Researcher: The target is prephenate dehydrogenase from Alteromonadaceae: MLNILENIRQNLALAYEKAQECDQILDQLQQNGQGKFSAIFTDGFVTQATRFKPYVEEIAQDFYPYTQLSEAQQQQIEPQVLAAIVVKLEKVFSTQAKFQQSVSEAE

The starting nanobody, numbered sequentially along its chain, is: QVQLVESGGGLVQAGGSLRLSCAASGIGDNLNFMGWYRQAPGKERELVAGIYWSLGIPYYADSVKGRFTISRDNAKNTVYLQMNSLKPEDTAVYYCAAIDRDNIDTLYWGQGTQVTVSS

The two are predicted to dock like this:
Amino acid sequence: MLNILENIRQNLALAYEKAQECDQILDQLQQNGQGKFSAIFTDGFVTQATRFKPYVEEIAQDFYPYTQLSEAQQQQIEPQVLAAIVVKLEKVFSTQAKFQQSVSEAE
Amino acid sequence: QVQLVESGGGLVQAGGSLRLSCAASGIGDNLNFMGWYRQAPGKERELVAGIYWSLGIPYYADSVKGRFTISRDNAKNTVYLQMNSLKPEDTAVYYCAAIDRDNIDTLYWGQGTQVTVSS
């Protein structure tokens, strides 16, 4: 069974890849004078940004302390702690998917 | 109102197997985590296994790795615990637990189901 921290790390890597894709589209839209640009998330994050990458970086910052723990300490992490990180990941993935769908439908 | 309904407990000989299920209602699409805690007499309730719902990330306590398998049915908001190679020390009340993504500091609890492993 994969270590739960390694699973979260893999999902963070995927979120970064999707953020690059979405942010390239957002850059292109802004260059073309299309759309209005406000913070992507109004709730659930400290970060306020018009791109996805800063939000994924916030999740990475939240996750980083747990990667610094010893193996024994990692076994003591309570599920509520990791649930908070997973909630942020879920929000990012969901919004990336909705954004990519909306761009596809506008074509 | 979130409700968790467990089933599948019972009496089994050491080396045997049981399968627990827990269905969540009243949580809709907000389910973030479902899992199983257990509590033996005179001991603290401990997390045994769980799954982070939308991403499908499982967790297992070291004492059950390789013997227990957690799985889910997304459409039914239902989690399953397959317990193999049961030992007398697995004897406990098993409680289903869930986390709502909108209230992550609070665990919702089932009523518990007794698992008894005889030697």
């Amino acid at each position: 069974m994969l270590n739960i921290l390694e699973n979260i790390r893999q999902n963070l890597a995927l979120a970064y890849e999707k953020a690059q894709e979405c942010d390239q589209i957002l850059d292109q839209l802004q260059q073309n004078g299309q759309g209005k640009f406000s913070a992507i998330f109004t709730d659930g994050f400290v970060t306020q940004a018009t791109r996805f990458k800063p939000y994924v970086e916030e999740i990475a910052q939240d996750f980083y302390p747990y990667t610094q723990l010893s193996e024994a300490q990692q076994q003591q992490i309570e599920p509520q702690v990791l649930a908070a990180i997973v909630v942020k990941l879920e929000k990012v993935f969901s919004t990336q998917a909705k954004f990519q769908q909306s761009v596809s439908e506008a074509e | 109102q979130v409700q968790l309904v467990e089933s599948g407990g019972g009496l089994v000989q050491a080396g045997g197997s049981l399968r627990l299920s827990c269905a969540a209602s009243g949580i809709g699409d907000n389910l973030n985590f479902m899992g199983w805690y257990r509590q033996a007499p005179g001991k603290e309730r401990e997390l045994v296994a769980g799954i982070y719902w939308s991403l499908g990330i499982p967790y297992y306590a070291d004492s059950v790795k390789g013997r227990f398998t957690i799985s889910r049915d997304n459409a039914k908001n239902t989690v399953y615990l397959q317990m193999n190679s049961l030992k007398p020390e697995d004897t406990a009340v098993y409680y289903c637990a869930a986390i709502d993504r909108d209230n992550i500091d609070t665990l919702y609890w089932g009523q518990g189901t007794q698992v008894t492993v005889s030697s």

Modeller: All structures and binding changes here are computed predictions, not measurements.

Researcher: Does swapping the binder's leucine 55 to lysine and isoleucine 57 to valine leave binding unchanged?

Modeller: No, predicted binding goes down, so the starting design remains the running best. In CDR2, Leu55 rests against the target's Val86, and Ile57 against its Ile4 and Asn7. The variant has no reliable pose. Adding charge and trimming a side chain could each weaken this largely nonpolar contact, and their effects can't be separated.

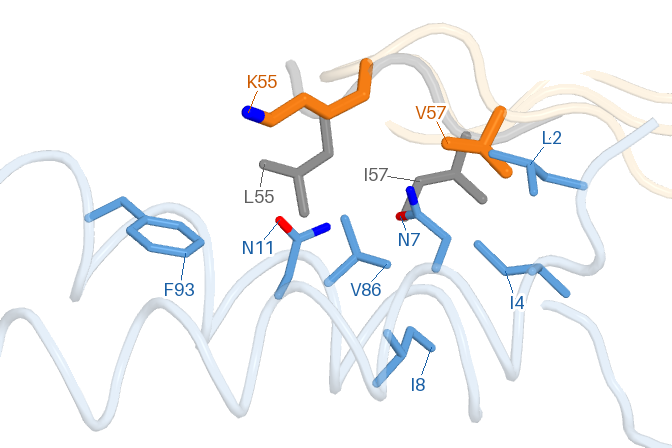
Leucine 55 to lysine and isoleucine 57 to valine, with old side chains gray, new ones orange, and target residues including Ile4, Asn7 and Val86 blue. These views use one predicted model apiece and draw its polar contacts as dashes; only those that persist from model to model count as bonds in the text.

Researcher: What's the binding verdict on leucine 107 to arginine?

Modeller: Unfavorable: weaker predicted binding. Leu107, in CDR3, lies against the target's Gln80, and with arginine the placement becomes uncertain. Glutamine is polar but has a short hydrocarbon stretch, which a compact nonpolar neighbour probably covers better than a long, charged one.

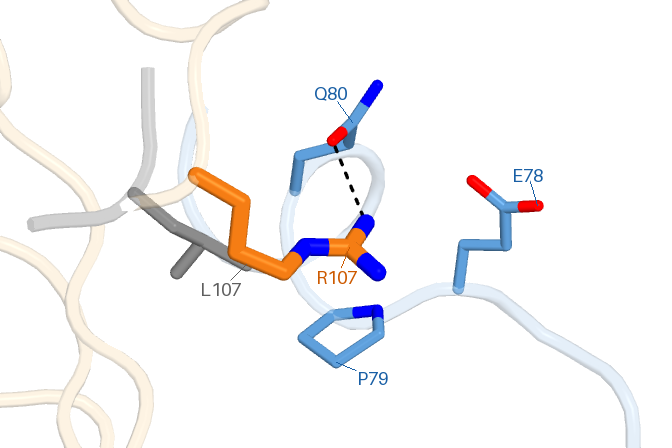
Leucine 107 to arginine, near the target's Glu78, Pro79 and Gln80.

Researcher: Is binding preserved, improved, or reduced following tyrosine 52 to histidine?

Modeller: Sharply reduced, the prediction says. Tyr52 in CDR2 reaches across the target's Ile4, Pro79, Leu82, Ala83 and Val86, a nonpolar helical surface. The histidine variant finds no dependable pose, plausibly because its smaller, more polar ring covers that surface poorly.

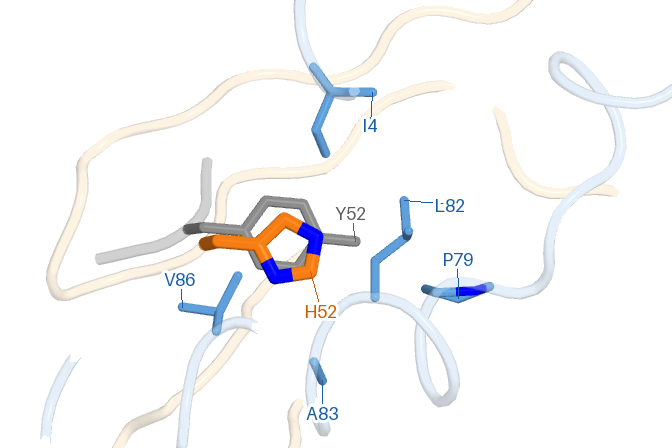
Tyrosine 52 to histidine, with the target's Ile4, Pro79, Leu82, Ala83 and Val86.

Researcher: What happens to binding in the phenylalanine 33 to arginine variant?

Modeller: It is predicted to fall a long way. Phe33 in CDR1 sits against the target's Pro79, and aromatic faces pair well with proline rings. Arginine puts a flexible, charged group there instead, which may be why no convincing complex emerges.

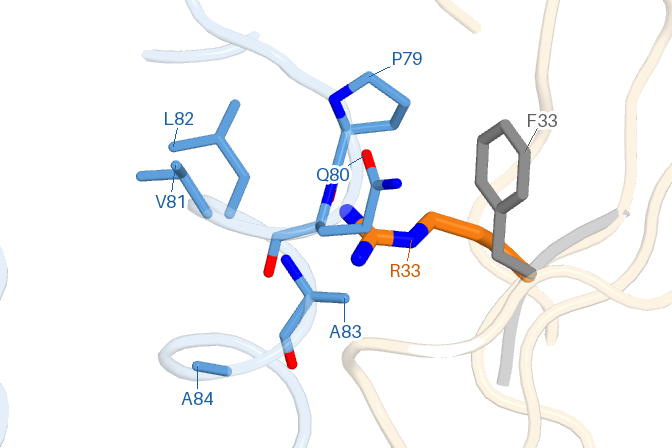
Phenylalanine 33 to arginine, laid onto the earlier design's pose near the target's Pro79, Gln80 and Ala83.

Researcher: Is tyrosine 52 to asparagine, with serine 54 to lysine, predicted to improve on the running best?

Modeller: No, it is a large predicted step backward, with no trustworthy pose. The swaps remove both Tyr52's broad ring and Ser54's hydroxyl, which hydrogen-bonds to the target's Glu90. Lysine could in principle pair with that glutamate, but nothing here shows it doing so. Losing the ring would fit the histidine result, though either swap may contribute.

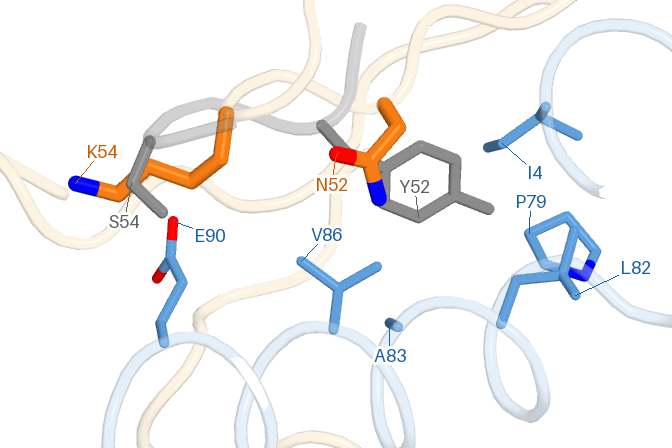
Tyrosine 52 to asparagine and serine 54 to lysine, with the target's Pro79, Val86 and Glu90.

Researcher: Does phenylalanine 33 to threonine leave binding unchanged?

Modeller: No, computed binding goes down, and the pose is unresolved. Threonine is uncharged, so arginine's charge is probably not the whole story at this position. A short, branched side chain likely can't replace the ring against the target's Pro79.

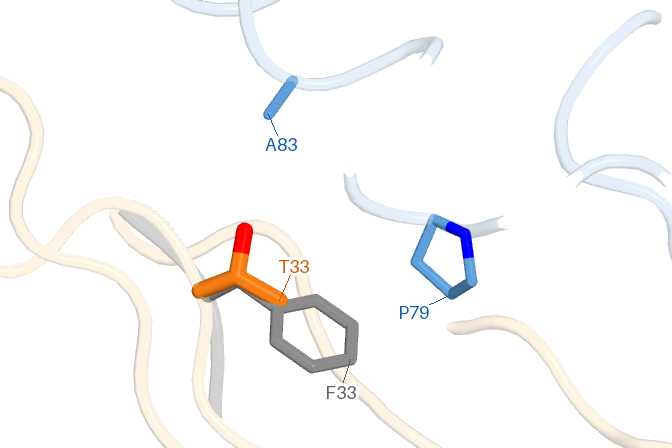
Phenylalanine 33 to threonine, beside the target's Pro79 and Ala83.

Researcher: What's the verdict on arginine 101 to phenylalanine?

Modeller: Unfavorable: binding is expected to weaken. Arg101 in CDR3 forms a salt bridge with the target's Glu90. Phenylalanine offers a carboxylate neither charge nor a hydrogen bond donor, which may explain why the variant can't be placed with confidence.

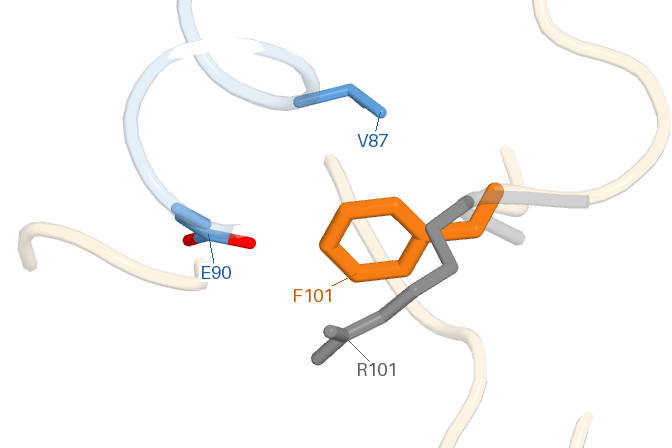
Arginine 101 to phenylalanine, with the target's Val87 and Glu90.

Researcher: Is binding preserved, improved, or reduced following leucine 107 to glycine?

Modeller: Reduced in the prediction, with no settled pose. Glycine leaves no side chain to meet the target's Gln80 and can loosen the loop. Since arginine also does worse, leucine's nonpolar bulk seems useful here.

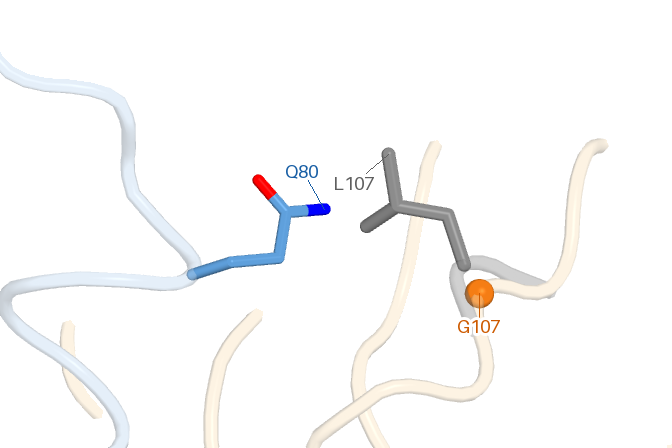
Leucine 107 to glycine, next to the target's Gln80.

Researcher: What happens in the leucine 55 to phenylalanine variant?

Modeller: Predicted binding stays about where it is. Phe55 keeps leucine's contact with the target's Val86 and extends to its Leu89 and Phe93, but the binder's Tyr52 loses touch with Val86. The gain and loss may cancel. The swap isn't kept, and the starting design is still the running best.

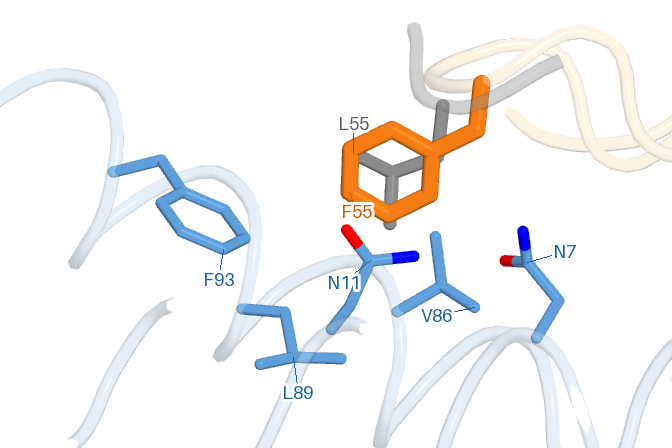
Leucine 55 to phenylalanine, with the target's Val86, Leu89 and Phe93.

Researcher: Is phenylalanine 33 to glutamine a predicted improvement on the running best?

Modeller: No, the model makes it a step backward and can't place it reliably. Glutamine is longer than threonine, but its polar amide is presumably a poor substitute for an aromatic face against the target's Pro79.

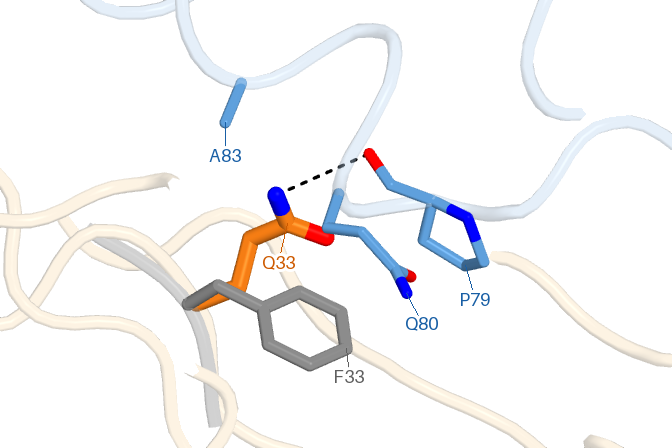
Phenylalanine 33 to glutamine, near the target's Pro79, Gln80 and Ala83.

Researcher: Does phenylalanine 33 to tryptophan leave binding unchanged?

Modeller: No, predicted binding goes up, and this variant becomes the running best. Trp33 stays against the target's Pro79 with a broader ring system. Elsewhere, the binder's Asn32 now meets the target's Ala83, and its Tyr59 meets the target's Ile4. The larger ring may seat the whole binder better, and an aromatic preference fits the arginine, threonine and glutamine results.

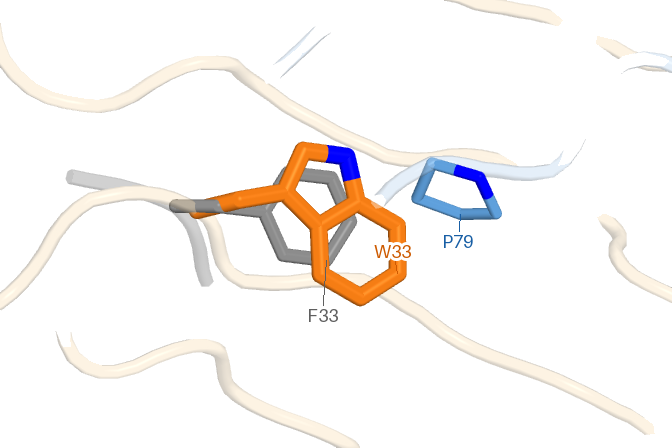
Phenylalanine 33 to tryptophan, against the target's Pro79.

Researcher: What's the verdict on asparagine 32 to histidine together with isoleucine 104 to leucine?

Modeller: Very favorable: much stronger predicted binding, so both swaps join Trp33 in the running best. In CDR1, Asn32 touches only the target's Ala83. His32 lies along Ala83, Val86 and Val87, and hydrogen-bonds to Ala83's backbone and to Glu90. In CDR3, Leu104 keeps isoleucine's contact with the target's Ala84 and adds Ala83 and Val87.

Meanwhile, the binder's Tyr60 gains contact with the target's Met1, and its Leu47 leaves the target's Pro79. Fuller coverage of the helix probably helps, but this variant alone can't divide the credit.

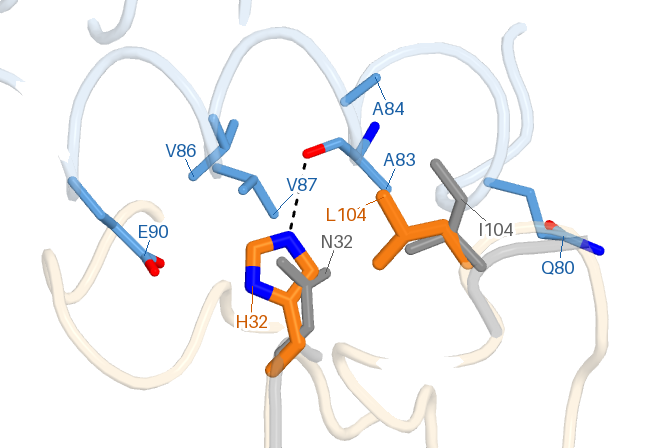
Asparagine 32 to histidine and isoleucine 104 to leucine, with the target's Ala83, Ala84, Val86, Val87 and Glu90.

Researcher: Is binding preserved, improved, or reduced following leucine 104 to tryptophan?

Modeller: Greatly reduced, by the prediction, so Leu104 stays. Trp104 touches the same target residues, Ala83, Ala84 and Val87, so the contacts don't explain the drop. Its rigid bulk may simply fit badly against these small side chains.

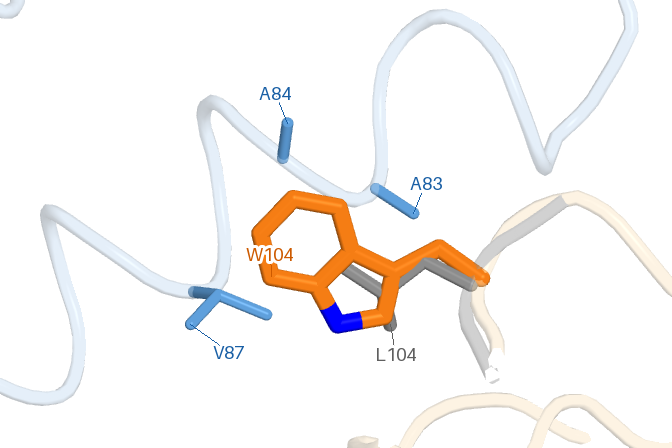
Leucine 104 to tryptophan, with the target's Ala83, Ala84 and Val87.

Researcher: What happens in the tyrosine 52 to tryptophan variant?

Modeller: Binding likely goes down. In the running best, Tyr52 contacts the target's Ile4, Pro79, Ala83 and Val86, and hydrogen-bonds to Pro79's backbone. Trp52 picks up Leu82 but loses Ile4 and the hydrogen bond, while the binder's Tyr59 gains the target's Asn3. With smaller replacements also faring worse, tyrosine's particular shape and hydroxyl seem to suit this spot.

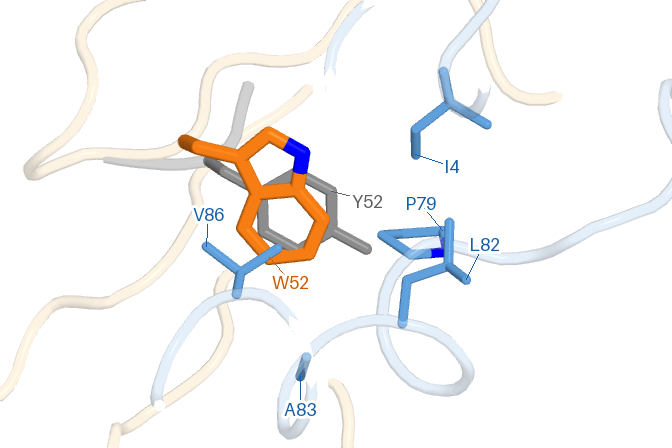
Tyrosine 52 to tryptophan, among the target's Ile4, Pro79, Leu82, Ala83 and Val86.

Researcher: Is leucine 104 back to isoleucine predicted to improve on the running best?

Modeller: No, it is a predicted step backward. Ile104 keeps the target's Ala83 and Ala84 but loses Val87. Leucine branches farther from the backbone, which probably gives it that reach. Because His32 is still present, this shows that leucine matters in its own right, though not how much histidine adds.

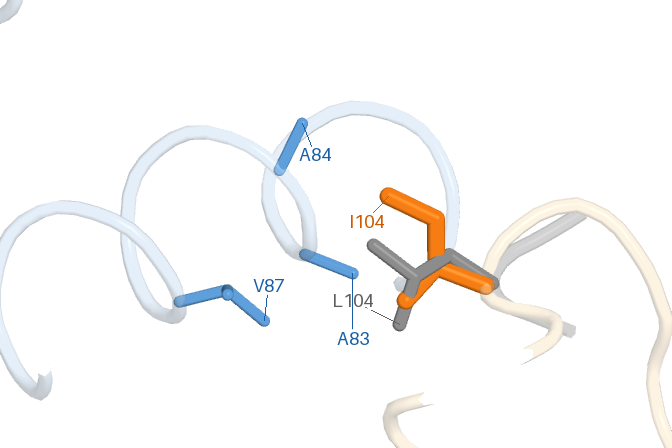
Leucine 104 to isoleucine, with the target's Ala83, Ala84 and Val87.

Researcher: Does leucine 55 to alanine leave binding unchanged?

Modeller: No, modelled binding drops steeply, and the pose becomes uncertain. In the running best, Leu55 leans on the target's Glu90 and Phe93, which a lone methyl probably can't reach. Given that phenylalanine is tolerated in the starting design, the position seems to need a sizeable nonpolar group.

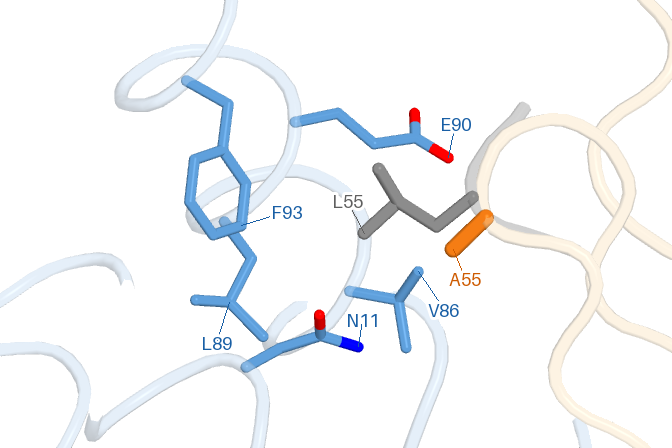
Leucine 55 to alanine, near the target's Val86, Glu90 and Phe93.

Researcher: What's the verdict on leucine 107 to aspartate?

Modeller: Very unfavorable: much weaker predicted binding, with no credible pose. Aspartate replaces leucine's contact with the target's Gln80 by a short, charged group that is costly to shield from water. As with arginine and glycine, the loss of a compact hydrophobic side chain is the likely cause.

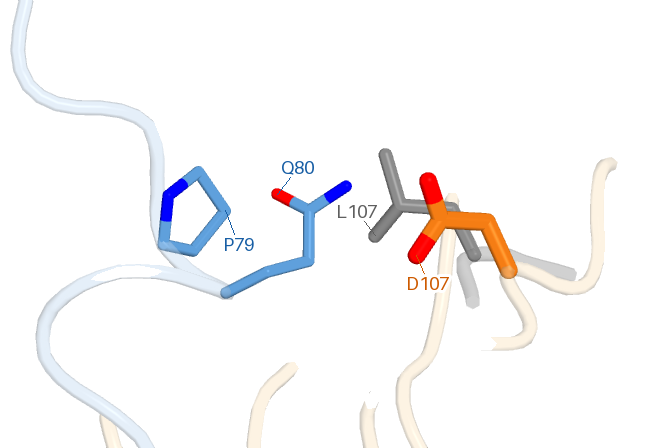
Leucine 107 to aspartate, laid onto the earlier design's pose beside the target's Pro79 and Gln80.

Researcher: Is binding preserved, improved, or reduced following arginine 101 to tyrosine?

Modeller: Improved in the prediction, and the swap is kept. Tyr101 gives up the salt bridge to the target's Glu90, but hydrogen-bonds to it and rests against both Glu90 and Val87. Phenylalanine lacks the hydroxyl, suggesting that a ring helps only if Glu90 keeps a polar partner. That comparison is imperfect, since the phenylalanine variant is built on the starting design.

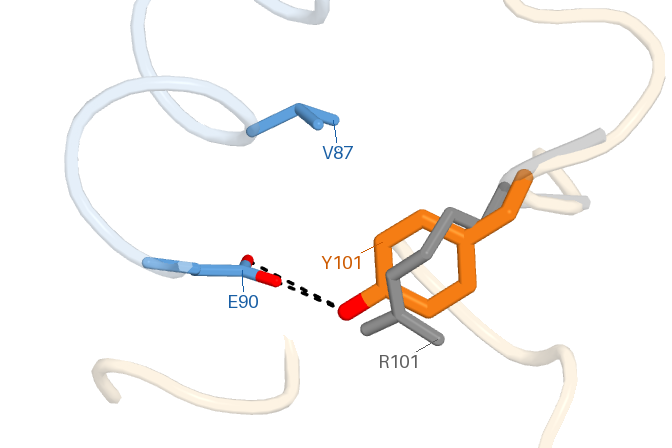
Arginine 101 to tyrosine, with the target's Val87 and Glu90.

Researcher: Which design is best overall?

Modeller: That last variant, carrying His32, Trp33, Tyr101 and Leu104. It has a confidently modelled interface and is predicted to bind far better than the start, though whether it really binds is unknown.

Its sequence is: QVQLVESGGGLVQAGGSLRLSCAASGIGDNLHWMGWYRQAPGKERELVAGIYWSLGIPYYADSVKGRFTISRDNAKNTVYLQMNSLKPEDTAVYYCAAIDYDNLDTLYWGQGTQVTVSS

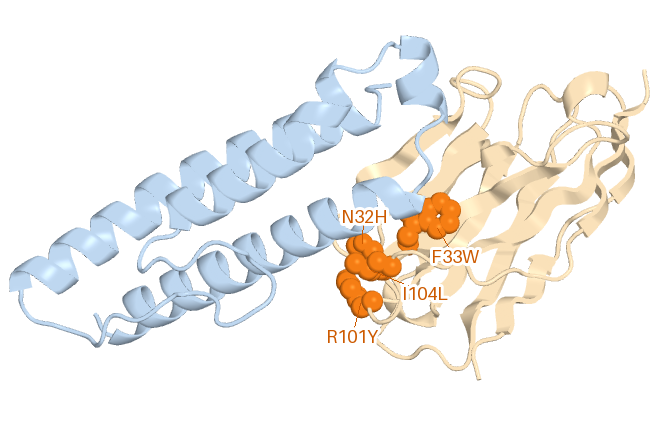
The whole final complex, with the target pale blue, the binder pale orange, and side chains that differ from the start as orange spheres.

Researcher: What does this target want from a binder?

Modeller: The predictions favor close nonpolar coverage of the target's helical surface from Pro79 to Phe93, with hydrogen bonds placed along it. On the binder, that means a broad aromatic at 33 against the target's Pro79, and tyrosine at 52 spanning the target's Ile4 and the Pro79 to Val86 patch. They favor leucine at 104 for the target's Ala83, Ala84 and Val87, leucine at 107 for its Gln80, and a sizeable hydrophobe at 55 near its Phe93.

The target's Glu90 appears to suit rings that also donate a hydrogen bond, as the binder's Tyr101 and His32 do, though histidine's share is not isolated. At the edge, the binder's Tyr37 hydrogen-bonds to the target's Glu78, and its Tyr59 and Asp62 to the target's Gln75, but no variant tests them.

The predictions disfavor charged or small side chains at binder positions 33 and 107, shrinking 52 or 55, and a ring with no donor at 101. Extra bulk is no general remedy: tryptophan is favored at 33 but disfavored at 52 and 104.